The target is a LysR family transcriptional regulator from Vibrio anguillarum, modelled with this sequence: MNLRSIDLNLLTILEKLLIHKHISQAAQVLNMSQPAVSRALMRLREQFGDPLLVKVKNEYRLTVKGERLYSELEISLNTIRHMLVDDEFDPQQYSGVFTIGAWDFEMMM

The starting design is a 69-residue minibinder: GPKPKIKAYIPEGIDLLLAKLGITDKAKAKETSMLFILFLEDEYDLEKEVTEEEFDAIVEKRVEALKND

Structure prediction before any mutation:
């Protein structure tokens, strides 16, 4: 996965999903419909190859990857927000190797 | 009484949801079915026992949400 393959709006939705751990609560904060946020989560899961957020004993928890993304998103998105106010920009290109693993979400239900 | 759990209704709920929305396209049906499962996980305890009437009300709530989206 590379930076050009992910929508910045999708990352802002991810941030709220990881903070609130509920689709409907993230939707309310984002002023989006619950189905729209659900579609975004489905796309995020596909792009990262990970559930990110799972329900265990009726409580949502972040996966290991979800925890890492959450810790990084706060910093990354704040840097981007700062760039939009200030014209100084560090054009460091993000790249990484990503392996999409099999995930059976039906076992989680 | 032995009421089924919400999760036990899911296959019938998907059929009912797709019928009420008039969805016949297989790709759209798959997406809508996955959205329904996420909705149920988000709003309900899937282990909760409910009557058929209570579950039908849940399906109607989802139909309304998807029509307004």
């Amino acid at each position: 996965m590379n930076l050009r393959s992910i929508d910045l709006n999708l990352l802002t939705i991810l941030e709220k999903l990881l903070i609130h751990k509920h689709i409907s609560q993230a939707a309310q904060v984002l002023n989006m419909s619950q189905p729209a946020v659900s579609r975004a989560l489905m796309r995020l899961r596909e792009q990262f190859g990970d559930p990110l957020l799972v329900k265990v004993k009726n409580e949502y928890r972040l996966t290991v990857k979800g925890e890492r993304l959450y810790s990084e998103l706060e910093i990354s998105l704040n840097t981007i927000r700062h760039m939009l106010v200030d014209d100084e920009f560090d054009p460091q290109q993000y790249s990484g190797v990503f392996t999409i693993g099999a995930w059976d979400f039906e076992m989680m239900m | 009484g032995p009421k089924p759990k919400i999760k036990a209704y899911i296959p019938e709920g998907i059929d009912l949801l797709l019928a009420k929305l008039g969805i016949t396209d297989k790709a759209k049906a798959k997406e809508t079915s996955m959205l329904f499962i996420l909705f149920l996980e988000d709003e309900y305890d899937l282990e909760k026992e409910v009557t058929e009437e209570e579950f039908d009300a849940i399906v109607e709530k989802r139909v309304e949400a998807l029509k307004n989206d």

The site is mostly helical, taking in target Ile23, Ser24 and the stretch from Ser33 to Arg45, along with strand residues Lys55 and Tyr60 and loop residues His22 and Asn58. The binder lays its second helix across it, with Met34, Leu35 and Leu38 gathered around target Met42 and Asp42 hydrogen-bonded to target Ile23 and Ser24. The following loop reaches target Lys55 and Asn58, and the third helix meets target Gln34 and Pro35. All structures and binding outcomes here are predictions, with no experiment behind them.

What does Leu35→Ile do in the binder's second helix?

Result: The variant is predicted to bind more tightly and becomes the best design so far. Leucine lies against target Ser38, Arg39 and Met42; isoleucine keeps the first two and trades Met42 for Pro35. Binder Glu31 also gains packing against target Arg39. Branching closer to the backbone may suit the surface beside the proline ring.

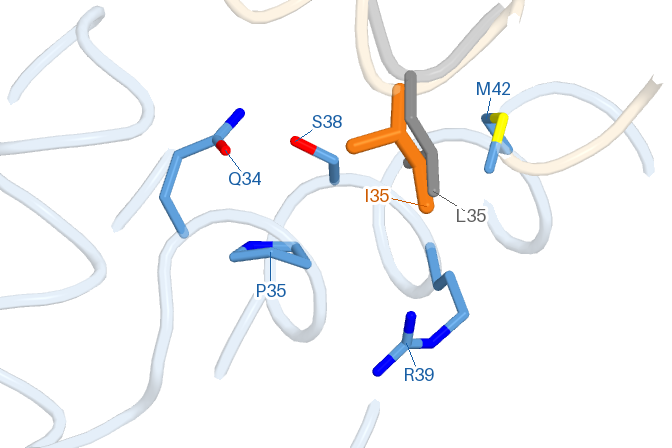
Leu35→Ile beside target Pro35, Ser38, Arg39 and Met42, with the old side chain gray, the new one orange and target residues blue. The close-ups each come from a single predicted structure, whose polar contacts are dashed; some don't hold up in repeat predictions, and the text doesn't count them.

With Ile35 in place, what follows from Glu43→Ala at the end of that helix?

Result: Predicted affinity falls sharply. The glutamate hydrogen-bonds to target Ser24, which an alanine side chain cannot do, and the variant has no reliable bound arrangement. Losing that bond may contribute, as may losing the charge.

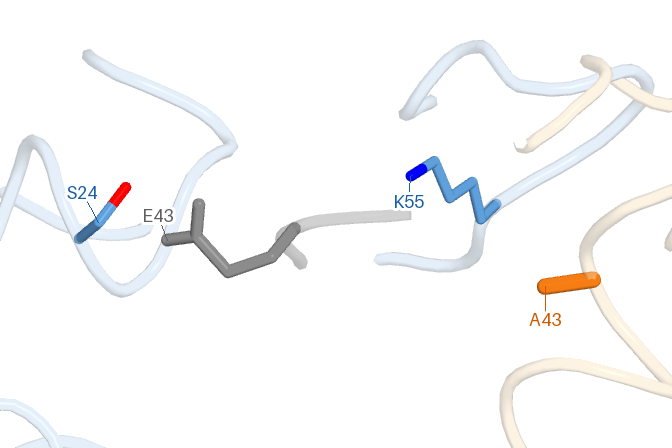
Glu43→Ala, overlaid on the earlier pose, near target Ser24 and Lys55.

How does the binder fare with Met34→Gln, also in the second helix?

Result: The change is computed to be unfavorable. Both side chains rest against target Met42, so the contacts offer no clear explanation. A polar amide is perhaps a poorer partner for that nonpolar residue.

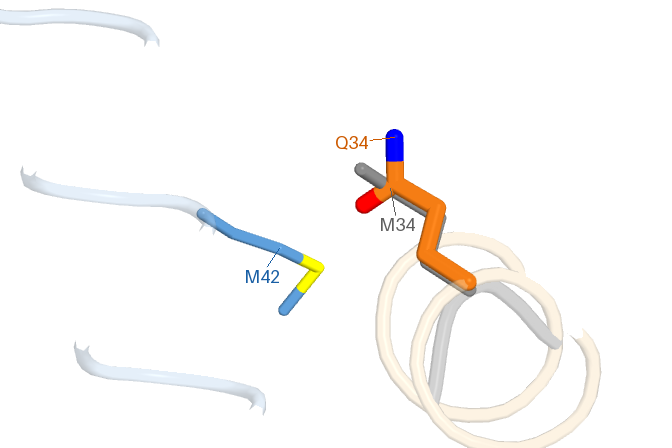
Met34→Gln next to target Met42.

What about Lys7→Arg/Ile35→Leu, in the first and second helices?

Result: This variant is predicted to bind more weakly. Binder position 7 has no lasting contact with either side chain. Leu35 shifts back from target Pro35 to Met42, and binder Glu31 loses its packing on target Arg39. This reverses the earlier gain and points to position 35, though Arg7 is not tested alone.

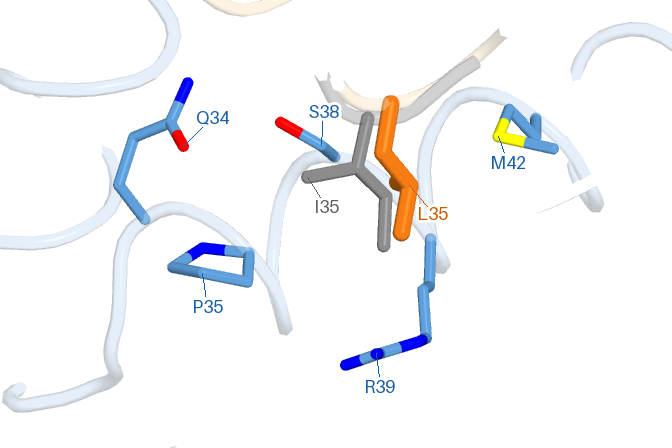
Ile35→Leu among target Pro35, Ser38, Arg39 and Met42.

What happens with the larger side chains of Ile35→Tyr/Tyr44→Trp?

Result: The pair is computed to be strongly unfavorable, and no dependable complex emerges. Beforehand, binder Ile35 fits against target Pro35, Ser38 and Arg39, while loop residue Tyr44 bonds through its backbone to target Lys55. A ring may crowd position 35, but either change could be responsible.

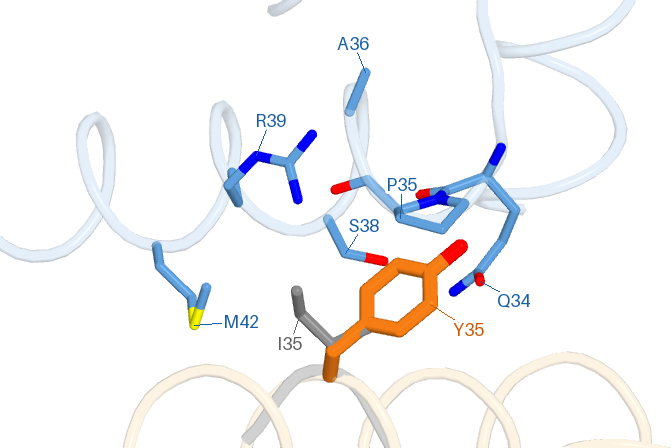
Ile35→Tyr, superimposed on the earlier pose, with target Pro35, Ser38 and Arg39.

And Glu31→Asp/Ile35→Asp/Asp45→Leu, across the second helix and the loop after it?

Result: Predicted affinity drops steeply, leaving the binder's placement uncertain. The changes shorten the side chain lying on target Arg39, put a charge into the packing beside target Pro35, and make the partner of target Asn58 nonpolar. Burying Asp35 is a plausible cost, although its effect cannot be separated from the others.

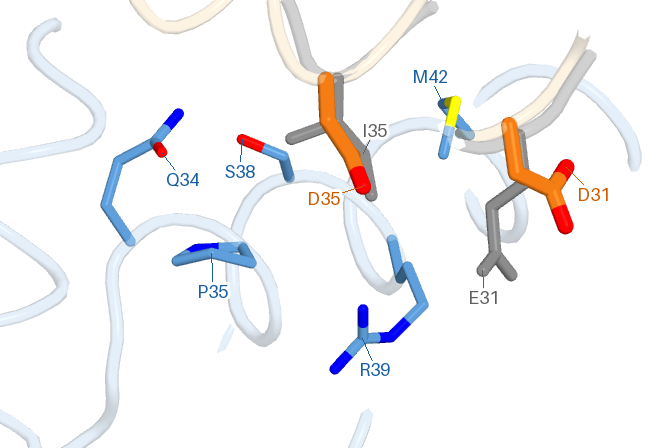
Ile35→Asp and Glu31→Asp, set on the earlier pose, near target Pro35, Ser38 and Arg39.

How do the second-helix neighbors respond to Leu38→Phe/Phe39→Lys?

Result: The variant is predicted to bind far more weakly, without settling convincingly on the site. Binder Leu38 normally nestles among target Ile23, Ser38 and Met42, and binder Phe39 only grazes target Gln34. The new ring might be too bulky, or the lysine might disturb the binder's own packing.

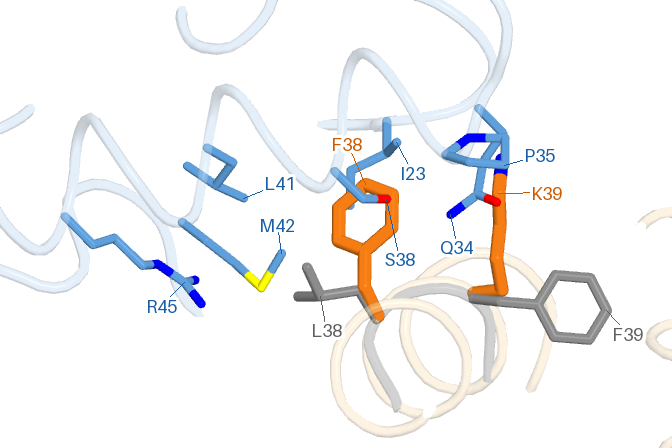
Leu38→Phe/Phe39→Lys, overlaid on the earlier pose, with target Ile23, Gln34, Ser38 and Met42.

What comes of Glu41→Leu/Asp42→Glu/Arg62→His, in the second and third helices?

Result: The combination is computed to be highly unfavorable and yields no trustworthy pose. All three original residues make hydrogen bonds: Glu41 through its backbone to target Lys55, Asp42 to target Ile23 and Ser24, and Arg62 to target Gln34. Such bonds depend on distance and angle, so even lengthening an acid could upset them, but no single cause is isolated.

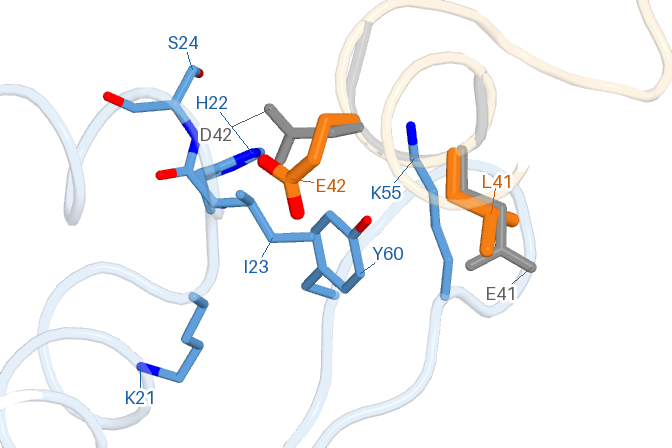
Asp42→Glu and Glu41→Leu, placed on the earlier pose, beside target Ile23, Ser24, Lys55 and Tyr60.

Where does Asp45→Gly/Leu66→Met lead, with one change in the loop and one in the third helix?

Result: Predicted affinity falls a long way, and the binder cannot be placed with confidence. Its Asp45 had rested on target Asn58 and its Leu66 on target Pro35. Glycine frees the backbone and methionine is a more flexible side chain, so either may loosen the fit.

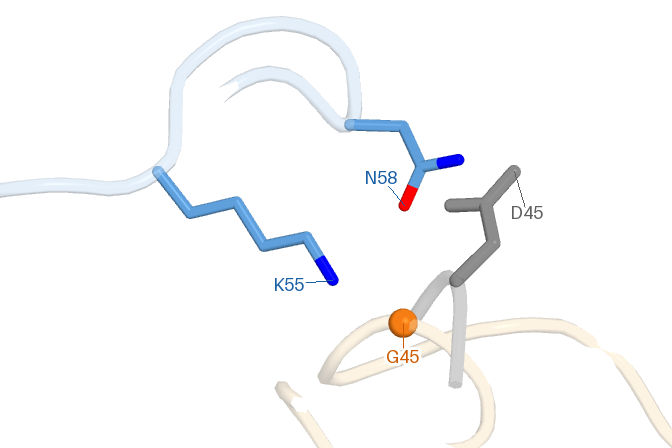
Asp45→Gly, laid over the earlier pose, near target Lys55 and Asn58.

What does Asp42→Ser do by itself, late in the second helix?

Result: The binder is predicted to bind much more weakly, with no well-defined complex. Aspartate packs against target Ile23 and hydrogen-bonds to the backbone of Ile23 and Ser24, as well as to the Ser24 side chain. A carboxylate can accept several bonds at once, and a shorter, neutral serine probably cannot reproduce that network.

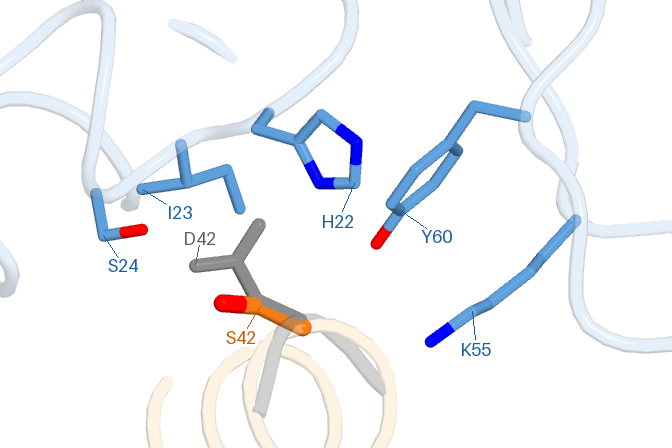
Asp42→Ser, superimposed on the earlier pose, with target His22, Ile23, Ser24 and Tyr60.

And one residue earlier, Glu41→Thr?

Result: This change is computed to be very unfavorable, and the bound arrangement becomes uncertain. Binder Glu41 bonds to target Lys55 through its backbone, which threonine also has, so the contact alone does not explain the loss. Threonine's lower preference for helices, or the missing negative charge near the lysine, might.

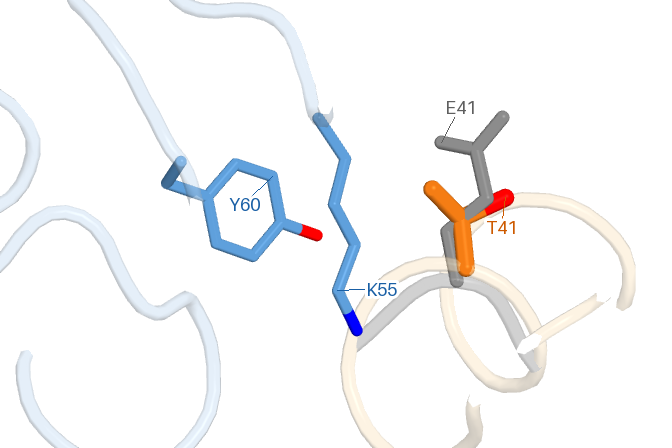
Glu41→Thr, set on the earlier pose, beside target Lys55 and Tyr60.

What if the same helix carries Glu31→Gln/Glu41→Asp?

Result: Predicted affinity again falls sharply, with no credible pose. Binder position 31 loses its charge beside target Arg39, while position 41, by target Lys55, stays acidic but shortens. Aspartate, like threonine, forms helices less readily than glutamate, which could link the two outcomes, though Gln31 may share the blame.

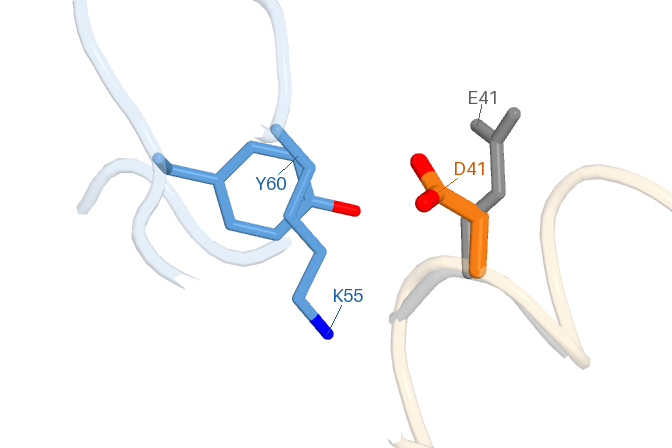
Glu41→Asp, overlaid on the earlier pose, with target Lys55 and Tyr60.

How does Ala8→Asp/Met34→Gln/Asp69→Glu fare, spanning the first helix, the second helix and the binder's last residue?

Result: Predicted affinity rises, and all three changes join Ile35 in the best design so far. Position 8 has no steady contact before or after, binder Gln34 keeps the packing on target Met42, and Glu69 gives up the contact that Asp69 had with target Pro35. These contacts do not explain the gain. Since Met34→Gln was unfavorable alone, the benefit presumably comes from the other changes or from the combination.

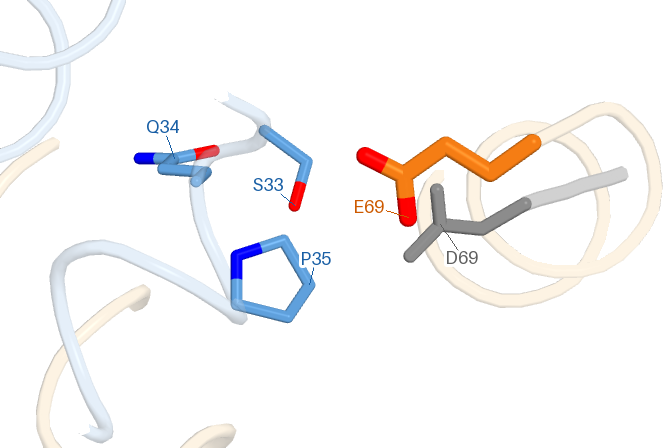
Asp69→Glu near target Ser33, Gln34 and Pro35.

From there, what is the effect of Glu49→Pro/Arg62→Gln, in the loop and the third helix?

Result: The variant is predicted to bind far more tightly, and both changes are carried forward. Neither residue at position 49 engages the target, and Gln62 keeps the hydrogen bond that arginine made to target Gln34. New packing appears elsewhere, with binder Phe39 against target Gln34 and binder Ala65 and Leu66 against target Pro35. Proline may stiffen the loop and the smaller glutamine may let the helix draw closer, but neither is tested alone.

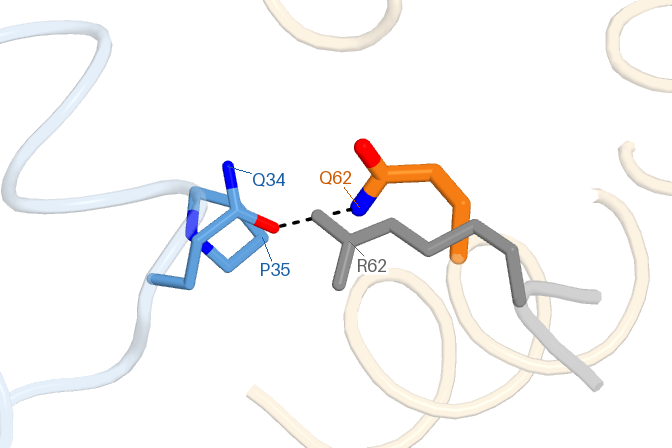
Arg62→Gln beside target Gln34 and Pro35.

What does Leu66→Ala do near the end of the third helix?

Result: It is computed to be unfavorable. Leucine lies against target Pro35, whereas alanine hardly reaches it. Binder Glu69 also loses a hydrogen bond to target Ser33 that it makes in the best design so far. The larger side chain probably helps hold this end of the binder on the target.

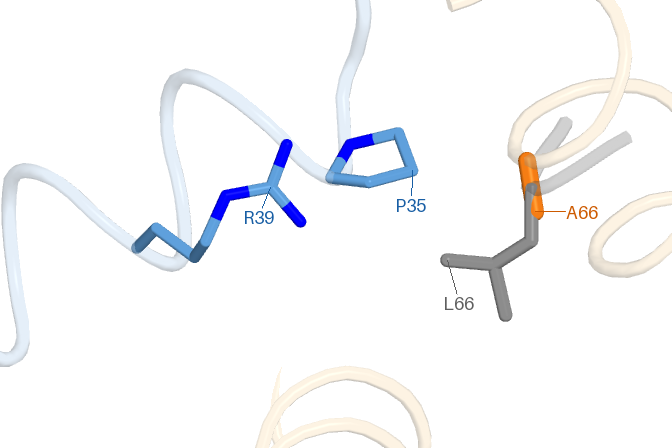
Leu66→Ala with target Pro35 and Arg39.

And next door, Ala65→Val?

Result: Predicted affinity is essentially unchanged, so alanine stays. Both side chains sit against target Pro35, which suggests room for valine's extra bulk but little to gain from it.

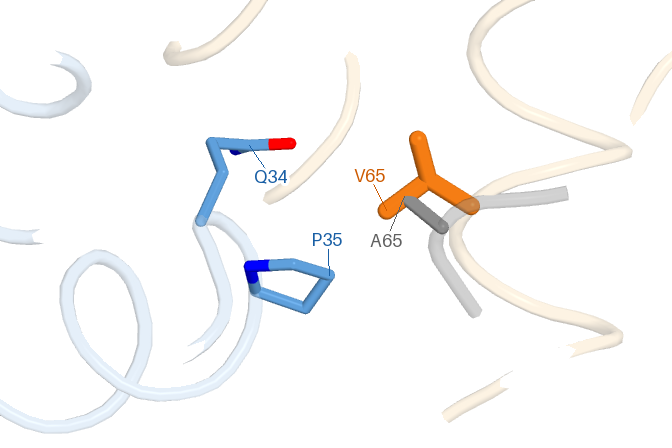
Ala65→Val next to target Gln34 and Pro35.

What happens with Asp42→Thr/Leu66→Tyr, in the second and third helices?

Result: The pair is predicted to bind much more weakly. Thr42 still touches target Ile23 and bonds to Tyr60, but lacks aspartate's hydrogen bonds to Ile23 and Ser24 and its packing on His22. Tyr66 stays against target Pro35. Binder Glu43 gains a bond to target Ser24, while binder Leu38, Asp45 and Glu69 lose their packing on target Ser38, Asn58 and Pro35, respectively. Given the serine variant, position 42 is the likelier cause, although tyrosine may contribute.

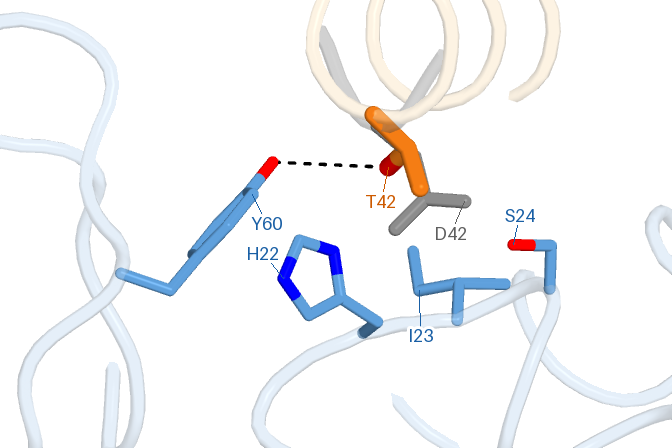
Asp42→Thr among target His22, Ile23, Ser24 and Tyr60.

How does the second helix take Ile35→Asn?

Result: Predicted affinity falls steeply. Asparagine keeps contact with target Pro35 and adds a hydrogen bond to its backbone, and binder Glu43 gains one to target Ser24. Yet the packing on target Ser38 and Arg39 is gone. The new bonds apparently cannot repay the loss of a well-fitted nonpolar side chain.

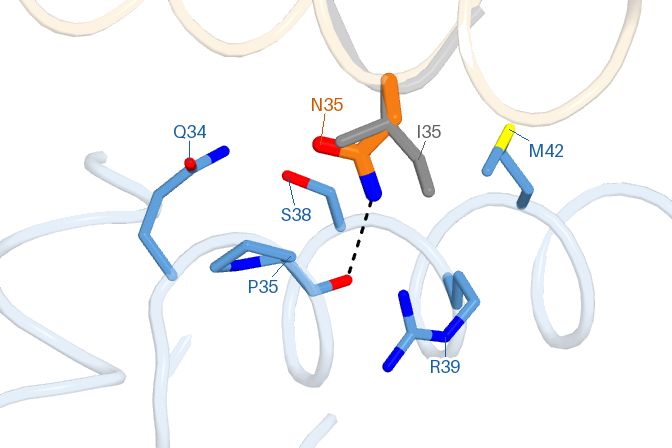
Ile35→Asn beside target Pro35, Ser38 and Arg39.

What follows from Ala65→Gly in the third helix?

Result: The change is computed to be unfavorable. Without its methyl group, position 65 no longer stays in contact with target Pro35, and binder Gln62 loses its hydrogen bond to target Gln34. Glycine may both leave a gap and loosen the helix.

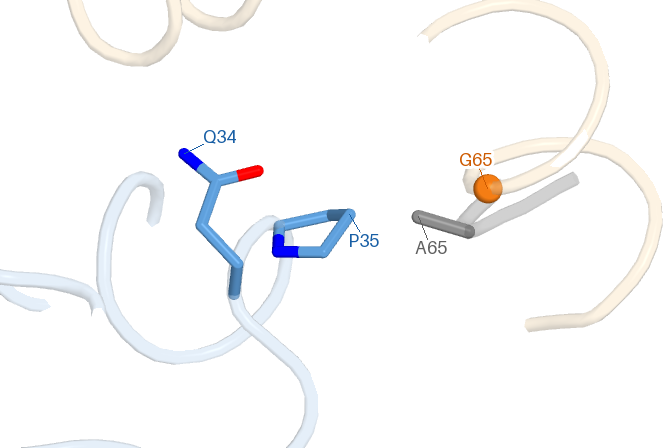
Ala65→Gly near target Gln34 and Pro35.

The best design overall carries Ala8→Asp/Met34→Gln/Leu35→Ile/Glu49→Pro/Arg62→Gln/Asp69→Glu. It has a confidently modelled interface and is predicted to bind far more tightly than the starting design.

Its sequence is: GPKPKIKDYIPEGIDLLLAKLGITDKAKAKETSQIFILFLEDEYDLEKPVTEEEFDAIVEKQVEALKNE

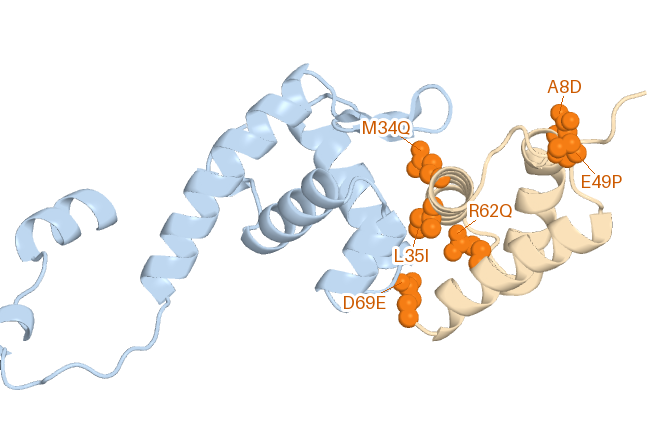
The whole final complex, with the target pale blue, the binder pale orange and side chains that differ from the start as orange spheres.

So what does this target want from a binder? The predictions favor a second helix that combines nonpolar packing with a precise polar anchor. Binder Ile35 fits against target Pro35, Ser38 and Arg39, and binder Leu38 against target Ile23, Ser38 and Met42. Binder Asp42 supplies the carboxylate for target Ile23 and Ser24. Glutamate is favored on both sides of it, even though Glu41 bonds to target Lys55 and Tyr60 through its backbone and Glu43 has no steady contact in the final model. In the loop, binder Tyr44 and Asp45 extend the interface to target Lys55 and Asn58.

On the third helix, the predictions favor covering target Pro35 with alanine or valine at binder position 65 and leucine at 66. Binder Gln62, which bonds to target Gln34, is favored together with Pro49 in the loop.

The predictions argue against asparagine at binder position 35, a short hydroxyl side chain at 42, threonine at 41, alanine at 43, and trimming the side chains at 65 or 66. Aromatic rings at 35 or 38 and a charge at 35 also look risky, though they appear only alongside other changes. An extra hydrogen bond is no assurance of tighter predicted binding when close packing is lost to make it.